User: What chemical problem does a binder face on this NYN domain-containing protein from Burkholderiales?

Target: MQNPFITAPRLAVLIDAENISPAWSAQLMAQVAERGAATIRRAYADWTSPYLASWKKPLNALAIRPCQQFNYTRRKNATDSALIMDAMELLHARERRVDGFCIVSSDSDYTGLAGRIREQGLLIYGYGKQDTAASFVAACHAFMFLDAATDAVAHMD

Starting 64-residue minibinder: MEQFKKYFENPKDFEELLRFMEEHGGKPPLEELRKFMNKMAEKIPDSNLRVDFFVELQEAIQKQ

Modelled complex:
Amino acid sequence: MQNPFITAPRLAVLIDAENISPAWSAQLMAQVAERGAATIRRAYADWTSPYLASWKKPLNALAIRPCQQFNYTRRKNATDSALIMDAMELLHARERRVDGFCIVSSDSDYTGLAGRIREQGLLIYGYGKQDTAASFVAACHAFMFLDAATDAVAHMD
Amino acid sequence: MEQFKKYFENPKDFEELLRFMEEHGGKPPLEELRKFMNKMAEKIPDSNLRVDFFVELQEAIQKQ
Repeated sequence: MQNPFITAPRLAVLIDAENISPAWSAQLMAQVAERGAATIRRAYADWTSPYLASWKKPLNALAIRPCQQFNYTRRKNATDSALIMDAMELLHARERRVDGFCIVSSDSDYTGLAGRIREQGLLIYGYGKQDTAASFVAACHAFMFLDAATDAVAHMD
Repeated sequence: MEQFKKYFENPKDFEELLRFMEEHGGKPPLEELRKFMNKMAEKIPDSNLRVDFFVELQEAIQKQ
């Protein structure tokens, strides 16, 4: 633990809840805490979907804000998602509220967003499954694989 | 729409919901609904109810 009078990096934890199991949520938040203070915690999904009901308990227990996002019926990609819009607003805010981002996803390619974050000099950490796009993994300062929980013991900060 | 009173301590917030639905004839465009849901959820004191609010409001809209 660092000196309590030295501030840890402030991190925005943005979760694409459509493709991340809520069963991993406690492990996720514990790993984020190793990197900094999760001062913003948001989960994006179509919360009107019955398939996401199991997220309710973790959202409350971990103080994660549910942010409503409708799935578009026309082939829209992640660039139109509420997650990306929020990240860009936080990234370009006149009064910077975070020192970095934790982007949590397994199916969406957030390479472009990660690149934008790095260009602004902020931290970018990724969390997802082992089949995450290699370009997104490479764009992050570190990437932690949630579906290898038994082997997630030694990764560098 | 009386079923939505349970979500809000301030009756003005419930009135805001009614006005939003009236302004859109009970069928708001999805982007307006998304923005409204996220705004109103921050006014729901019980965080356990926020997801329930999203579900119930969408169901009410689909029954229009």

Expert: It must cover exposed aromatic rings while accommodating charged side chains and a strand's polar backbone. Binder helix 3 lies against the target's Arg65 to Phe70, and helix 4 reaches target Trp47, Thr48, Lys56, Asn60 and Pro66. Every structure and binding verdict here is computed, not measured. Each variant is compared with the reference, the best design so far.

User: Can I order Glu31 to Lys with Phe54 to Thr without losing binding?

Expert: No, predicted binding drops sharply, and no reliable pose emerges. Binder Glu31 only grazes target Tyr72, whereas Phe54 rests against target Trp47, Pro66 and Gln68. Losing that ring is the likelier cause, though the pair cannot establish it.

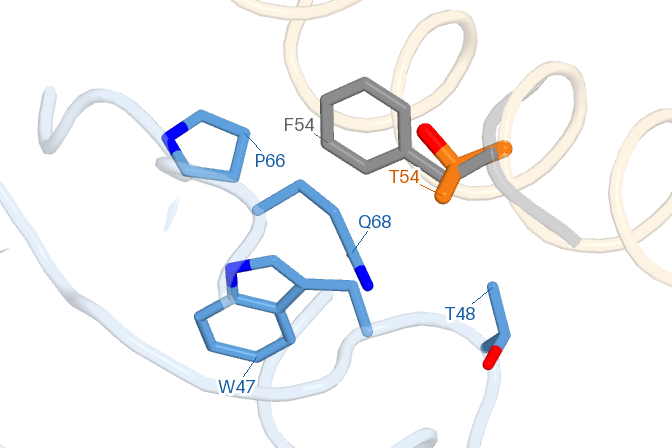
Phe54 to Thr near target Trp47, Pro66 and Gln68, with the old side chain gray, the new orange and target residues blue. The close-ups each come from a single predicted structure, whose polar contacts are dashed; the description keeps to bonds found in a majority of the models.

User: My colleague thinks Ser47 to Gln with Arg50 to Gln weakens binding. Is that true?

Expert: No, predicted binding is stronger, and this becomes the reference. Binder position 47 trades a hydrogen bond to target Asn60 for packing against target Leu59 and Pro66, while position 50 keeps touching Pro66. Glutamine's longer reach at 47 may cover more nonpolar surface, but either change could be responsible.

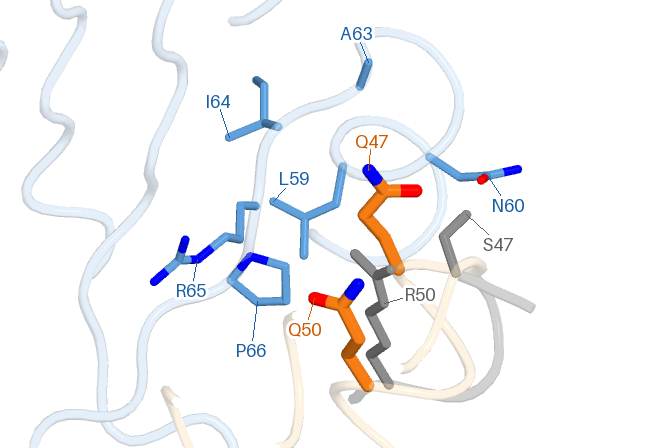
Ser47 to Gln and Arg50 to Gln near target Leu59, Asn60 and Pro66.

User: Rate Glu42 to Asp with Val55 to Ser as positive, negative or null for affinity.

Expert: Null, by prediction, so the reference stays. Binder Asp42 keeps the salt bridge to target Arg65 but loses glutamate's packing there. Ser55 replaces valine's light contacts with a hydrogen bond to the backbone of target Trp47, and binder Val51 gains contact with that residue. Gains and losses may cancel.

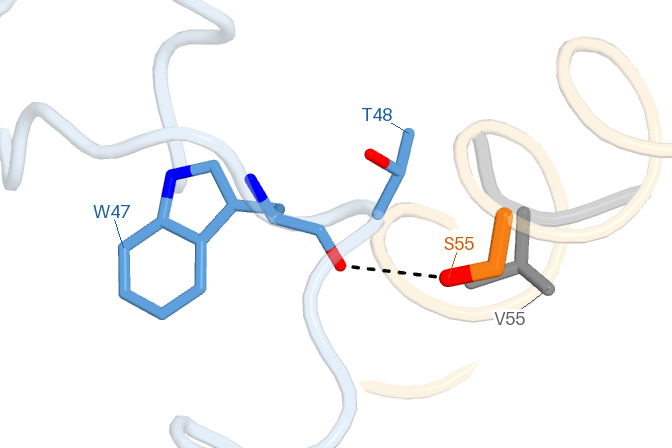
Val55 to Ser beside target Trp47 and Thr48.

User: Does the Asn38 to Arg variant lose affinity?

Expert: Yes, the predicted loss is large, with no dependable pose. Binder Asn38 sits against target Cys67 and Gln68 and hydrogen-bonds to the Gln68 backbone. A short amide suits that close approach to a strand, while arginine is probably too long.

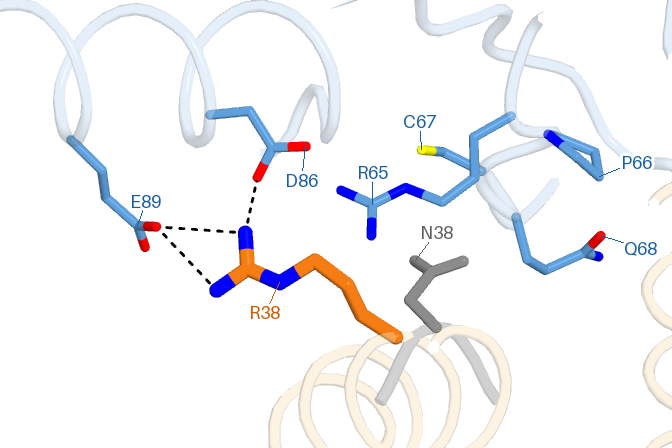
Asn38 to Arg near target Arg65, Cys67 and Gln68.

User: Can I safely order Glu31 to Asp?

Expert: Yes, predicted binding holds steady, and the reference is unchanged. On binder helix 3, glutamate brushes target Met85 and aspartate brushes target Tyr72, so this position looks peripheral.

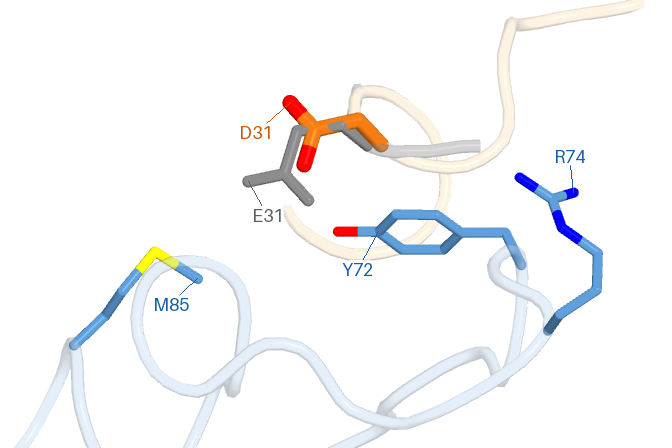
Glu31 to Asp near target Tyr72 and Met85.

User: Is my colleague right that Glu42 to Trp with Asp52 to Ala binds more poorly?

Expert: Yes, far more poorly in the prediction, which finds no convincing pose. The changes remove two salt bridges, binder Glu42 with target Arg65 and binder Asp52 with target Lys56. Either lost charge, or tryptophan's bulk, could be to blame.

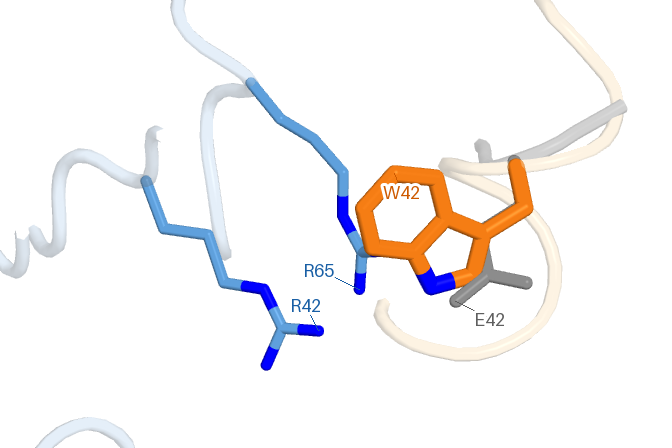
Glu42 to Trp near target Arg42 and Arg65.

User: How does Arg34 to Lys rate?

Expert: Strongly negative for predicted affinity, and the pose becomes uncertain. Binder Arg34, on helix 3, lies against target Gln69 and Phe70. Lysine keeps the charge, which suggests that arginine's flat guanidinium group matters, perhaps as a broader packing surface.

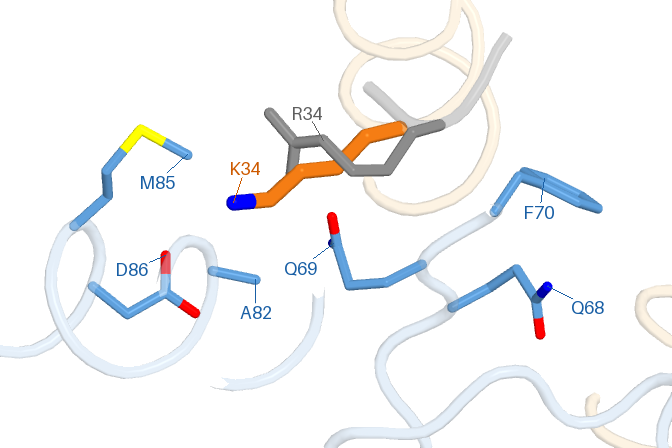
Arg34 to Lys beside target Gln69 and Phe70.

User: Does Met37 to Gly cost affinity?

Expert: Yes, predicted affinity falls. Binder Met37 packs against target Gln68 and Phe70, whereas glycine makes no lasting contact. Neighboring binder Arg34 and Asn38 also lose packing, and new contacts with target Asn60, Asn71 and Tyr72 do not compensate. Glycine probably leaves a gap and may loosen helix 3.

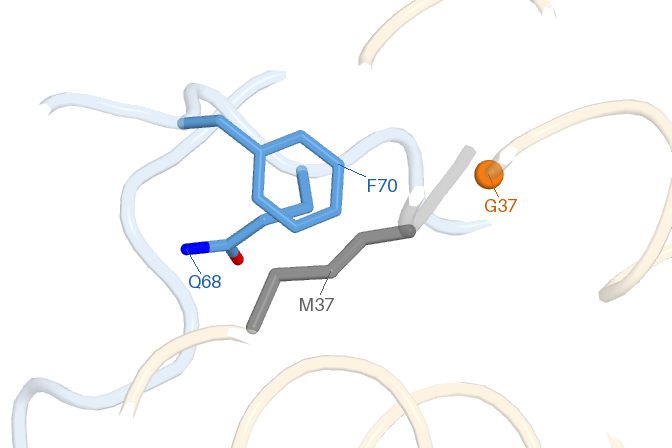
Met37 to Gly beside target Gln68 and Phe70.

User: Can I order Phe54 to Val without losing binding?

Expert: No, expected binding drops steeply, leaving no trustworthy pose. Valine is hydrophobic but, like threonine, short and branched near the backbone. It probably cannot reach from helix 4 across target Trp47, Pro66 and Gln68 as phenylalanine does.

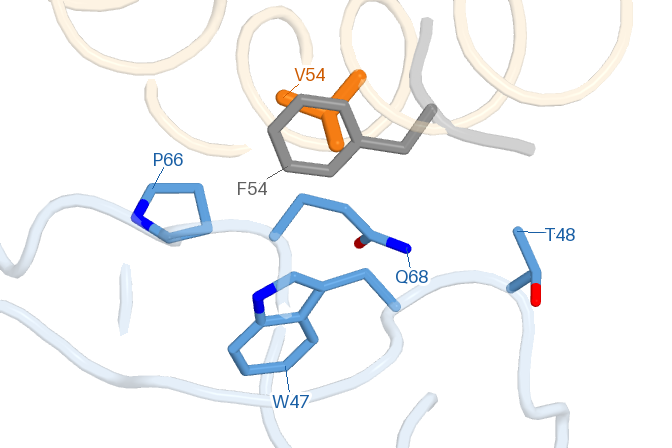
Phe54 to Val near target Trp47, Pro66 and Gln68.

User: My colleague expects Asn38 to Lys to bind more poorly. Do you agree?

Expert: Yes, predicted binding is much weaker, without a credible pose. Like arginine, lysine replaces the amide bonded to the target's Gln68 backbone with a long, positive chain. Crowding, or repulsion from nearby target Arg65, could explain both results.

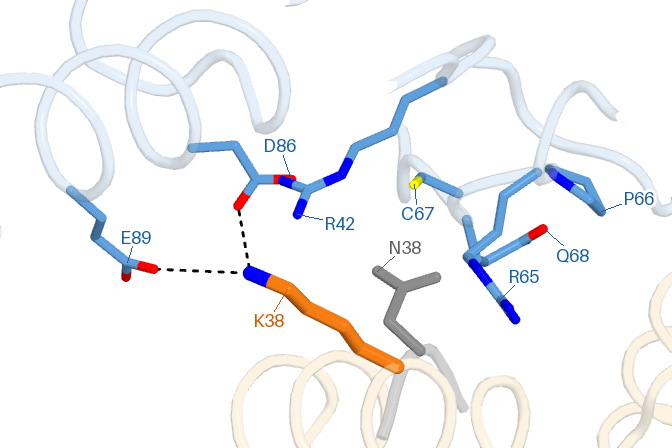
Asn38 to Lys near target Arg65, Cys67 and Gln68.

User: Is Gln58 to Tyr positive, negative or null?

Expert: Positive in the prediction, and it joins the reference. Binder Gln58, on helix 4, touches only target Thr48. Tyrosine keeps that contact and reaches target Phe70, plausibly covering more of a ring that helix 3 already contacts.

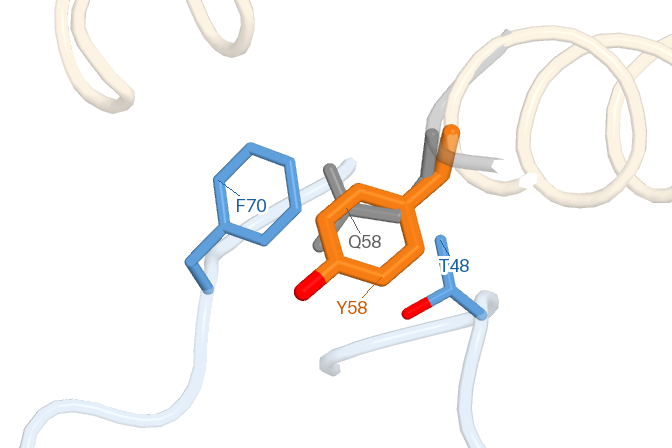
Gln58 to Tyr beside target Thr48 and Phe70.

User: Does the Asn48 to Glu variant lose affinity?

Expert: No, it gains predicted affinity and becomes the reference. Binder Asn48 touches target Lys56, while glutamate extends to target Lys57 and Asn60 too. Binder Gln47 also gains packing and a backbone hydrogen bond with Asn60. A negative charge should suit the two lysines, although no new salt bridge appears.

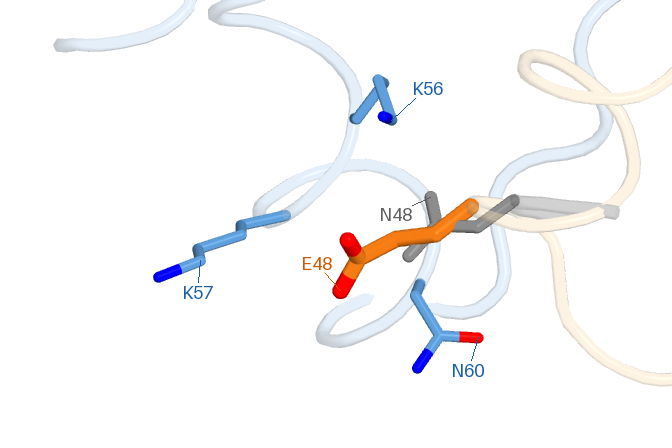
Asn48 to Glu beside target Lys56, Lys57 and Asn60.

User: Can I order Asp46 to Thr without worrying?

Expert: No, predicted binding falls heavily, and the binder adopts another pose. Binder Asp46, in the loop before helix 4, only skims target Asn60, and threonine has no stable contact. The contacts do not explain a loss this large; altered loop shape is one possibility.

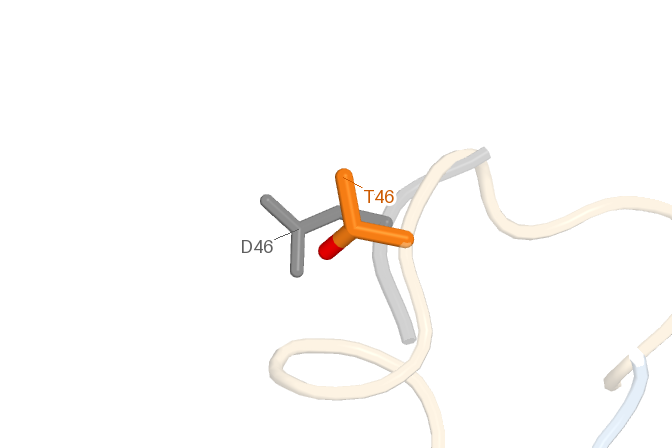
Asp46 to Thr, with the old binder overlaid on the new pose.

User: Does Asp46 to Asn with Phe54 to Met bind more poorly, as my colleague thinks?

Expert: No, modelled binding improves, and both changes enter the reference. Binder Asn46, shaped much like aspartate, still skims target Asn60. Met54 keeps target Trp47 and Gln68 but gives up Pro66, and binder Glu48 loses Asn60. Long, flexible methionine may fit where valine falls short, but the contacts do not explain the gain, and neither change can claim it alone.

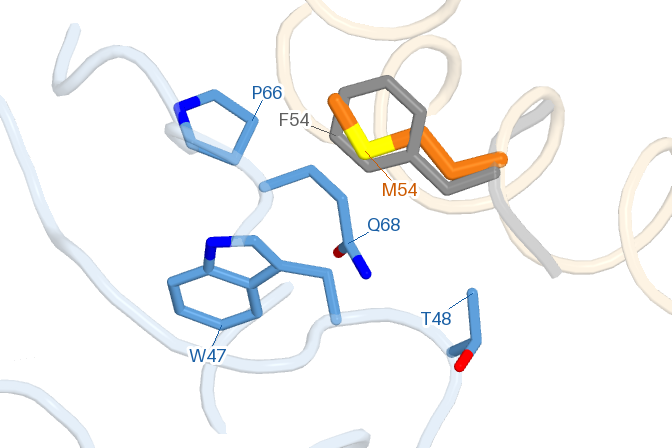
Phe54 to Met near target Trp47, Pro66 and Gln68.

User: Rate Leu33 to Met with Glu48 to Arg.

Expert: Strongly negative by prediction, with a shifted pose. Binder position 33 leaves target Phe70 for Met85. Position 48 leaves target Lys56 and Lys57 to touch Asp109 and Thr111 and hydrogen-bond to Ser135. Repulsion between arginine and the lysines is plausible, but Met33 may contribute.

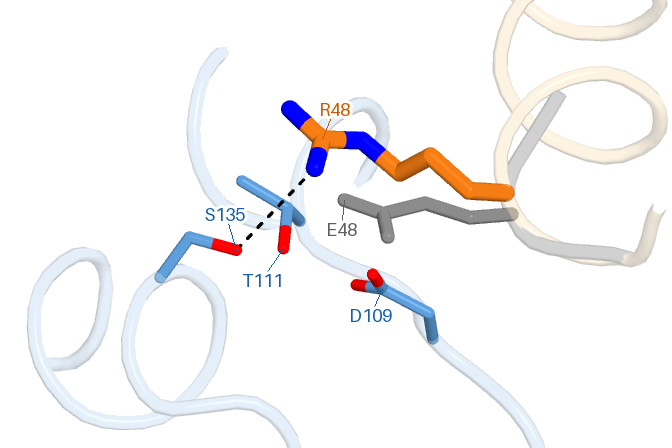
Glu48 to Arg near target Asp109, Thr111 and Ser135, with the old binder overlaid on the new pose.

User: Does Glu31 to Tyr lose affinity?

Expert: No, computed affinity is preserved, and the reference stays. Tyrosine, like glutamate, only grazes target Tyr72. Binder Arg34 swaps packing on target Gln68 for a hydrogen bond to its backbone, and binder Asn38 picks up target Cys67, with no net benefit.

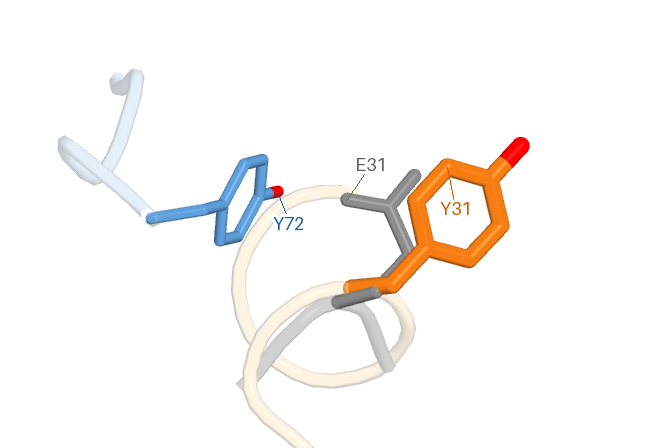
Glu31 to Tyr beside target Tyr72.

User: Which design comes out best overall?

Expert: The one carrying Asn46, Gln47, Glu48, Gln50, Met54 and Tyr58. It is predicted to bind far better than the start, with a confidently modelled interface.

Final sequence: MEQFKKYFENPKDFEELLRFMEEHGGKPPLEELRKFMNKMAEKIPNQELQVDFMVELYEAIQKQ

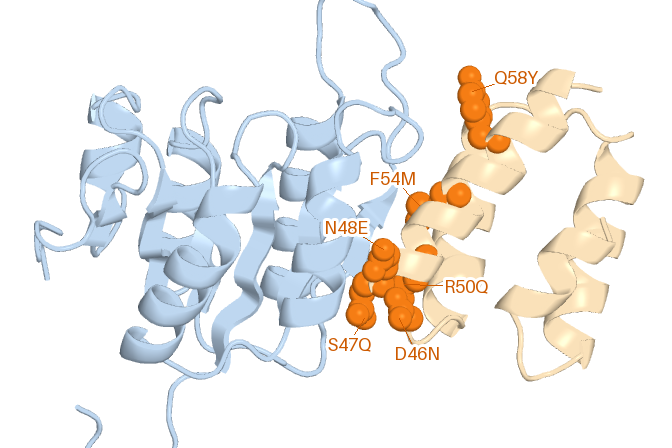
The final complex, with the target pale blue, the binder pale orange and changed side chains as orange spheres.

User: What does this target want from a binder?

Expert: The predictions favor surrounding target Phe70 with binder Leu30, Leu33, Arg34, Met37 and Tyr58, and meeting the target's Gln68 backbone with the short amide of binder Asn38. Binder position 54 needs a sizable hydrophobic side chain, methionine or phenylalanine, against target Trp47 and Gln68. Glutamines at binder 47 and 50, favored as a pair, join Val51 over target Pro66.

They also favor acids facing the target's positive charges: binder 42 toward Arg65, 52 toward Lys56, and 48 toward Lys56 and Lys57. Binder position 31 tolerates variety, while loop position 46 accepts aspartate or asparagine.

The predictions argue against lysine at binder 34, glycine at 37, long positive side chains at 38, threonine at 46 and short branched ones at 54. Removing both salt bridges or placing arginine at 48 also looks risky, though that evidence comes only from paired changes.